An arginine on a helix of the target, flanked by lysines and close to a patch of leucine, isoleucine and valine, is the most distinctive residue of this site. The target is a type II toxin-antitoxin system antitoxin SocA domain-containing protein from Bacillus, and the binder is a 94-residue helical minibinder. All structures and binding outcomes here are computed, not measured.

Target sequence: MLQRSVLNKLYLMRMIHASEEVNGKTRLQKLVFETEKRTRKKGSTQTFNYKFIRWHYGPYSRELTEDIEFLVSKELVIKQNGMESYKLTPTGAKHLDRSSKIISQLFDESTMQETIEELLNFPLSSLLDKVYQENEIINYKMGEVIEDLKYVEVGV

Starting binder: MREGESEEEREERLEEEDEEFARFFPRLFSPEERERARELLRRAYERGFSLRELKRIARRLIEGEITFEEVRRALGLRGPEEVFLLLVLILRQR

Here is the predicted structure of the unmutated complex.
Amino acid sequence: MLQRSVLNKLYLMRMIHASEEVNGKTRLQKLVFETEKRTRKKGSTQTFNYKFIRWHYGPYSRELTEDIEFLVSKELVIKQNGMESYKLTPTGAKHLDRSSKIISQLFDESTMQETIEELLNFPLSSLLDKVYQENEIINYKMGEVIEDLKYVEVGV
Amino acid sequence: MREGESEEEREERLEEEDEEFARFFPRLFSPEERERARELLRRAYERGFSLRELKRIARRLIEGEITFEEVRRALGLRGPEEVFLLLVLILRQR
């Protein structure tokens, strides 16, 4: 079994594209976390597969940080100076478009879009407060894995 | 299909787009993922698939003409991750 999902990188590109621009790693982390959790709460596995821990600013995934840095290093995502904002490059957008029918089969784009519409433009402190409240983050120890809901196969 | 495009011109364009896709996605692979993809390809050959058949399957999957689940079952794969890894490698093969 693969340790890291290559599909996560494709889904990151899809999310960045839908947001047009994402201001900061912390905001990206929270958008991904909320999208994954909301999708899994609906009983679907068509989402990211990141391990999140409770960290200094709430849910955090080291793998996500590594993936976004990798996408930047490969010039599929550009990190704009001065703001640490993320946007797809033209090359990234072109190949994402070629992948659109793959993504539609594997990823719950509607849940992602709803999450972006709700949360993308919150002030960061408000975003963090909402994530903490909705997911009871205060009940986790620093460094503890956040395993809120596992996908449970429904019996026949 | 683009306006004024012949069937032959359409096929050539799709081949170029497939080649760009295949060059793009290996840039996302770790060494471990690349090695896993090679193992999956070897297994597909052992199951009797030709490269031509695999390339046809890959293109149909990209175009949405067949589903990941159909390909997963046909090739004996464990999940969508393996299908995607194999698809990218297949399109890269010459």

That arginine is the target's R98. Each mutant is built on and compared with the running best, initially the starting binder, and every mutation is in the binder.

F68E with E81P presumably makes the binder far inferior to the running best. F68, on helix 4, lies against target I102, Q105 and L106, while E81, on helix 5, hydrogen bonds to target S5 and the backbone of V6. The mutant has no reliable placement. A carboxylate among hydrophobic side chains could be responsible, as could a proline that cannot make the glutamate's hydrogen bonds.

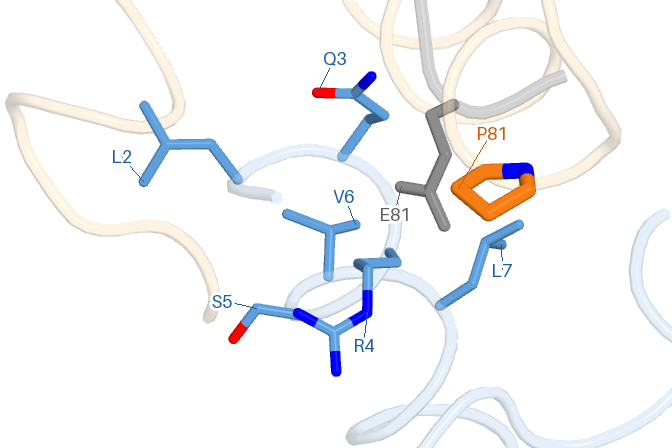
E81P, with the old side chain in gray, the new one in orange and target residues L2 through L7 in blue. These views use one predicted model apiece and draw its polar contacts as dashes; the description keeps to bonds found in a majority of the models.

When you put F25R and L28A into the binder, predicted affinity falls sharply. Both sit on helix 1, where F25 touches target L10 and L28 rests on target K9. No convincing bound arrangement emerges afterward. Adding a charge beside a leucine while shortening a neighboring side chain probably removes too much nonpolar surface.

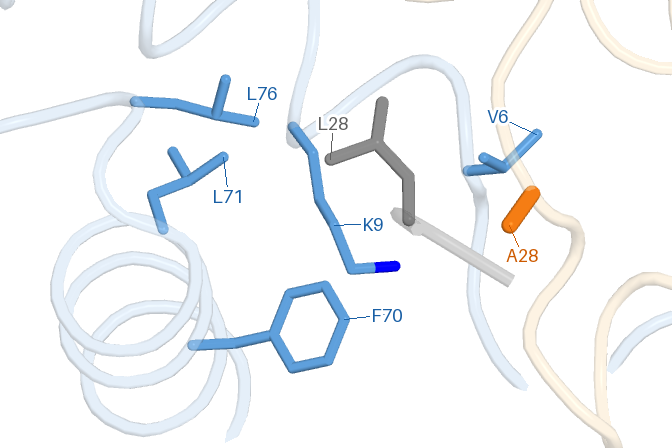
L28A laid onto the earlier pose, near target V6, K9, F70, L71 and L76.

The E81L and F84W pair seems to hurt predicted binding. F84, on helix 5, nestles among target V6, L7, L10 and I102, and E81 supplies hydrogen bonds nearby. The mutant's position is uncertain, so either an oversized indole or the loss of those bonds could explain the result.

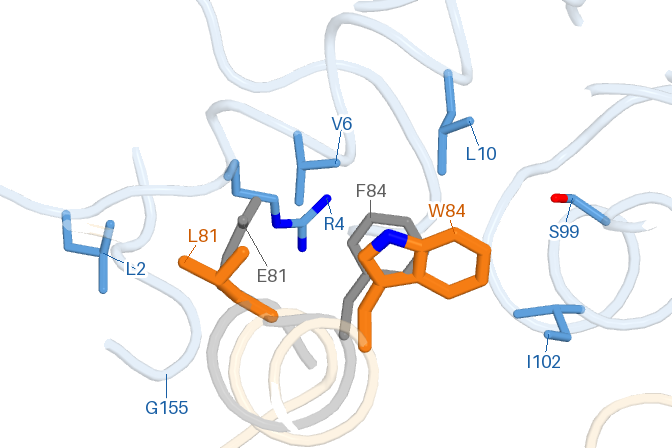
E81L and F84W, with target residues including L2, V6, L10 and I102.

The L61H mutation severely compromises computed affinity. L61, on helix 3, only grazes target I102 and Q105, yet the histidine version cannot be placed with confidence. Such light contact hardly explains the loss. My inference is that the leucine supports the binder's own packing, which a polar ring would disturb.

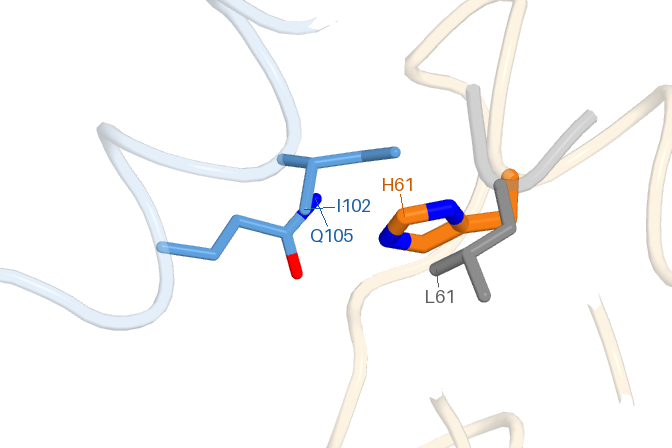
L61H overlaid on the earlier pose, beside target I102 and Q105.

The F24L mutant is judged about equivalent to the running best in predicted binding. On helix 1, F24 contacts target M13, L76 and H95. Leucine keeps H95 and meets target K94, while the binder's F25 also reaches H95. A smaller hydrophobic residue apparently serves here, but with no gain it is not kept.

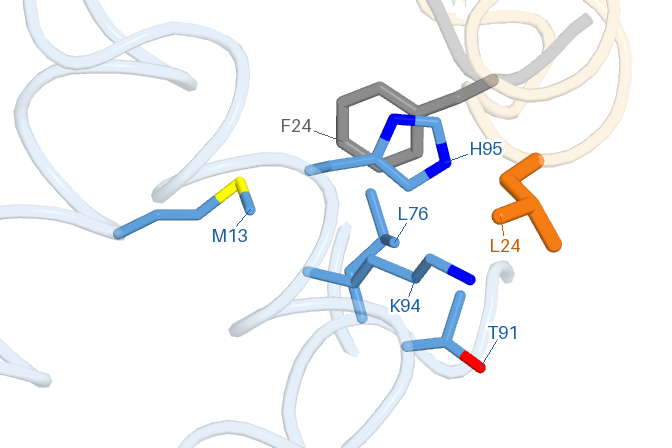
F24L among target M13, L76, T91, K94 and H95.

F24Q with F68R is expected to weaken binding greatly. The rings that covered target M13, L76 and H95 on one side and I102 and L106 on the other both become polar, and no dependable complex results. Arginine may also be unwelcome near the target's basic helix, though neither mutation can be blamed individually.

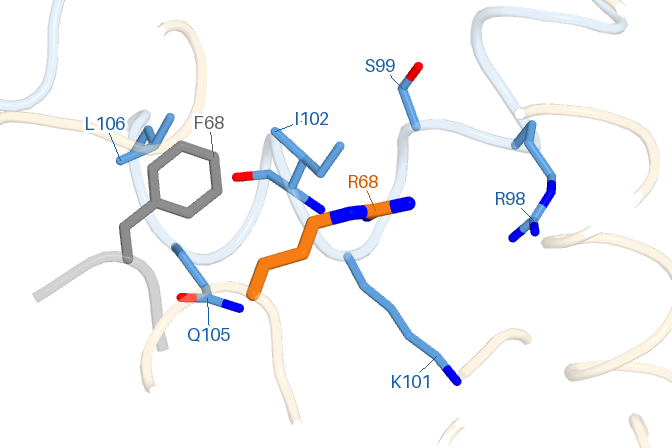
F68R laid onto the earlier pose, facing target R98, K101, I102, Q105 and L106.

F24T with L85F presumably leaves the binder inferior to the running best. Threonine is short and branched, so it may not reach the target surface that F24 covers. On helix 5, phenylalanine could crowd target V6, which L85 touches. Without a trustworthy pose, both explanations remain guesses.

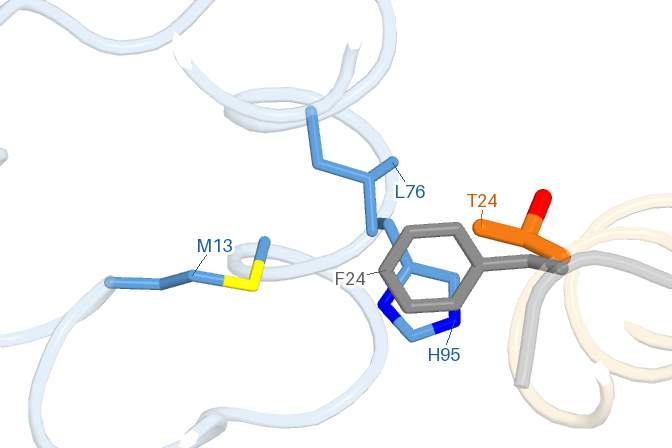
F24T beside target M13, L76 and H95.

When you put E20Y into the binder, predicted affinity holds. This helix 1 position trades a salt bridge with target K94 for a hydrogen bond to H95 and packing against H95 and R98. Meanwhile, the binder's F24, R27 and L28 lose their respective contacts with target M13, K74 and K9. Gains and losses seem to cancel, and E20 stays.

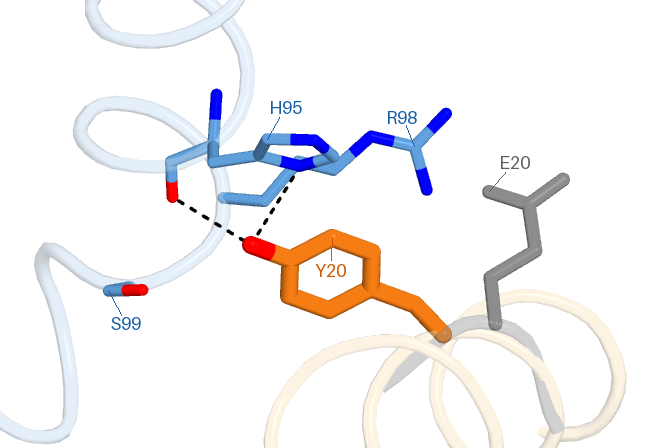
E20Y near target H95, R98 and S99, with the old binder laid onto the new pose.

The E20Q and E63R pair seems to do next to nothing to modelled binding. E20 gives up its salt bridge with target K94, and E63, on helix 3, its bridge with R98. The glutamine leans on target R98, and the new arginine just brushes K101. These bridges look dispensable, perhaps because water competes for exposed charges. The running best is unchanged.

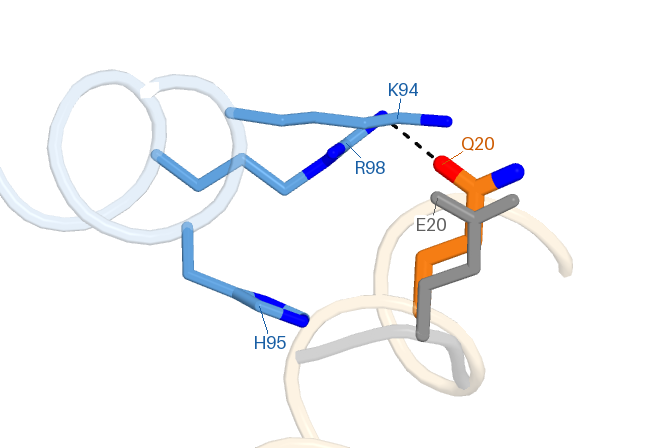
E20Q with target K94, H95 and R98.

The L61G mutation badly compromises predicted affinity. Glycine removes the side chain that skimmed target I102 and Q105, and the binder has no settled placement. Since histidine also fares poorly, a structural role for leucine is plausible, with glycine likely leaving a cavity and loosening helix 3.

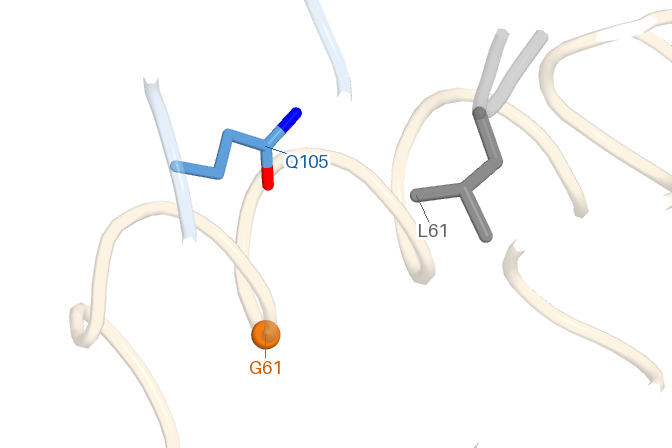
L61G overlaid on the earlier pose, next to target Q105.

The mutant carrying F21W and L89E is judged better in predicted binding, and it becomes the running best. On helix 1, F21 lies against target R98, S99 and I102, and tryptophan retains R98 and I102. Its broad indole may suit an arginine next to an aliphatic side chain. Position 89, on helix 5, has no lasting target contact before or after, and the binder's L28 and L85 lose touch with target K9 and V6, respectively. Tryptophan is the tempting explanation, but neither mutation is tested alone.

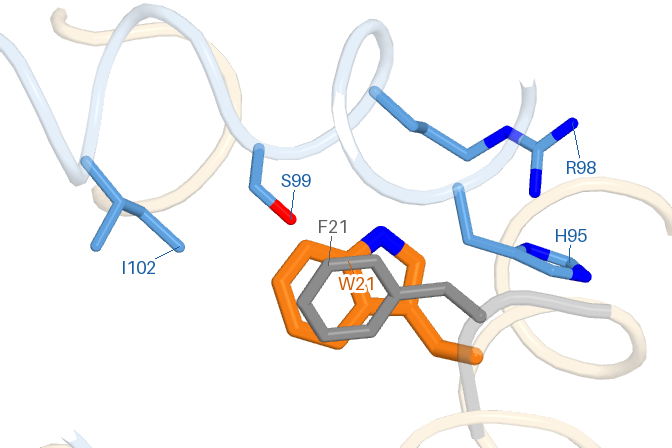
F21W against target H95, R98, S99 and I102.

T67S with F84V is expected to weaken binding. Loop position 67 only skims target Q105 with either residue. F84, however, spans target V6, L7 and I102, whereas valine reaches only L7. The binder's E63 and I66 also lose backbone hydrogen bonds to target K101 and Q105. An underfilled hydrophobic patch is a reasonable reading, although serine might also unsettle the loop.

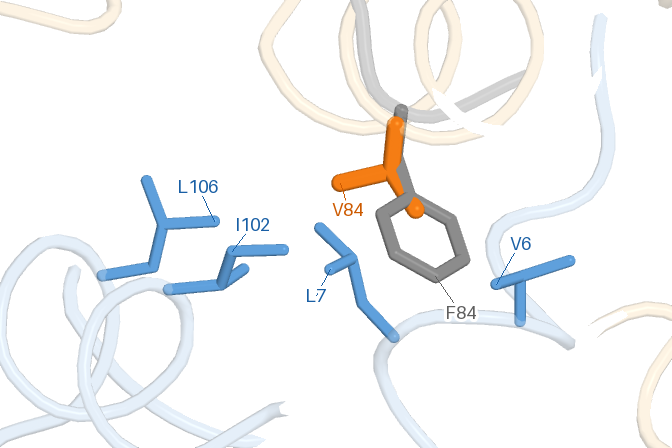
F84V with target V6, L7, I102 and L106.

I62F with F68L presumably makes the binder far inferior to the running best. On helix 3, position 62 goes from grazing target K101 to lying on R98 and I102. L68 keeps target Q105 and L106 but misses I102. The binder's W21 also loses I102, and I66 loses its backbone bond to target Q105. The new ring may displace its neighbors, or leucine may be too small to replace F68.

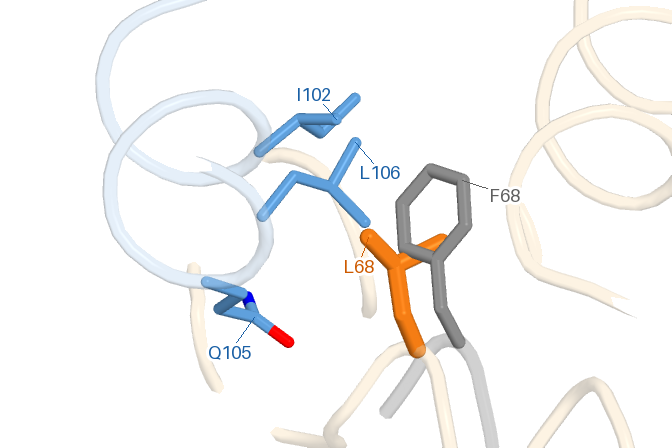
F68L beside target I102, Q105 and L106.

When you put R52E into the binder, computed affinity stays about level. Neither residue at this helix 3 position steadily contacts the target, which probably explains why reversing the charge matters little. Contacts shuffle elsewhere, with the binder's L85 gaining target V6 as F84 loses it. The mutant is not adopted.

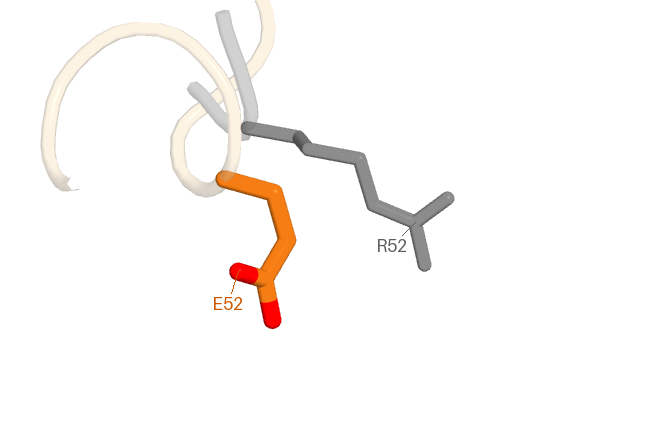
R52E, with no target residue close enough to be drawn.

The E81L change seems to help predicted binding, and it is carried forward. In the design it is made from, E81 rests on target S5 and L7 without its original hydrogen bonds. Leucine instead meets target L2 and L7, plausibly a better match for those nonpolar side chains, and the binder's W21 gains a hydrogen bond to target S99. This casts suspicion on F84W in the earlier pairing, although the background differs.

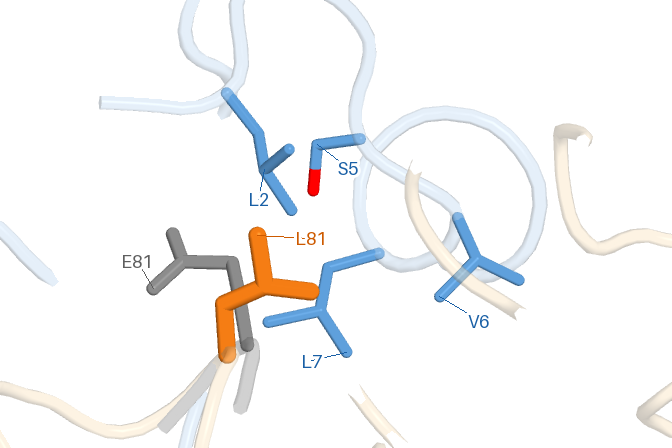
E81L among target L2, S5, V6 and L7.

Together, the F25I and R52E mutations boost predicted affinity, and both are kept. F25 lay against target L10, while isoleucine only brushes V6 and L10, and position 52 still has no steady contact. The binder's F84 now reaches target L10, and E33 hydrogen bonds to the backbone of target S5, although binder R27 comes near the like-charged target K74. Because R52E alone was neutral on an earlier background, F25I is the likelier contributor, perhaps by making room for F84.

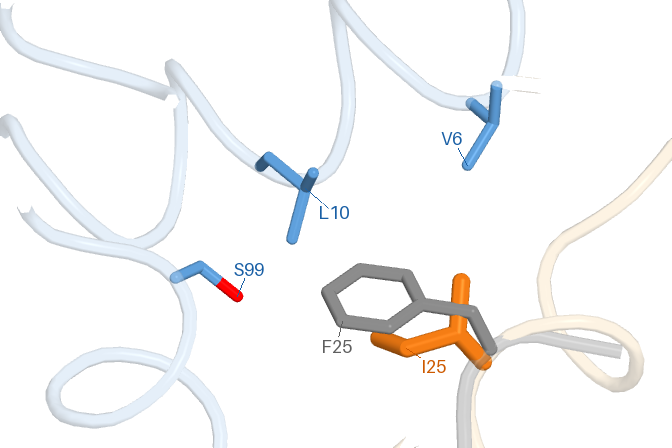
F25I near target V6, L10 and S99.

The overall best design carries F21W, F25I, R52E, E81L and L89E. It is predicted to bind far better than the start, with a confidently modelled interface.

Final binder: MREGESEEEREERLEEEDEEWARFIPRLFSPEERERARELLRRAYERGFSLEELKRIARRLIEGEITFEEVRRALGLRGPLEVFLLLVEILRQR

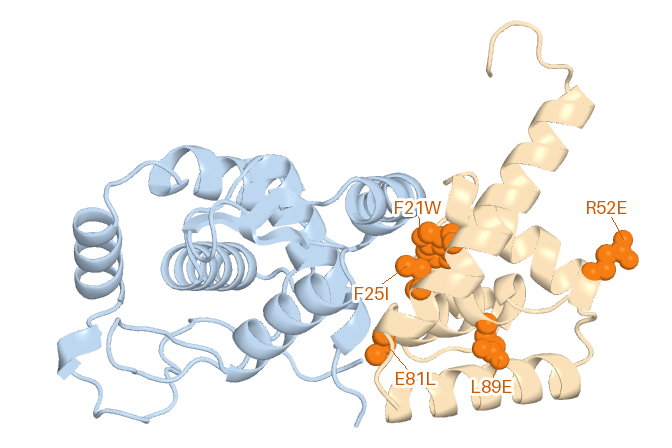
The final complex, with the target in pale blue, the binder in pale orange and side chains that differ from the start as orange spheres.

For this target, the predictions favor a well-fitted hydrophobic center. On the binder, that means phenylalanine at 68 against target I102 and L106, phenylalanine at 84 across target V6, L7, L10 and I102, and leucine at 81 beside target L2 and L7. The best design also has tryptophan at 21 against target R98 and I102, and the smaller isoleucine at 25. Binder position 24 accepts phenylalanine or leucine, and L61 is best left alone despite its slight contact.

Around that center, the favored designs keep backbone hydrogen bonds from binder I66 and F68 to target Q105. Acidic residues face target K94, R98 and K101, though binder positions 20 and 63 tolerate substitution. The predictions argue against histidine or glycine at 61. Less certainly, because the evidence comes from paired mutations, they also argue against polar or charged residues at 24, 25 and 68, proline at 81, and resizing the rings at 68 and 84.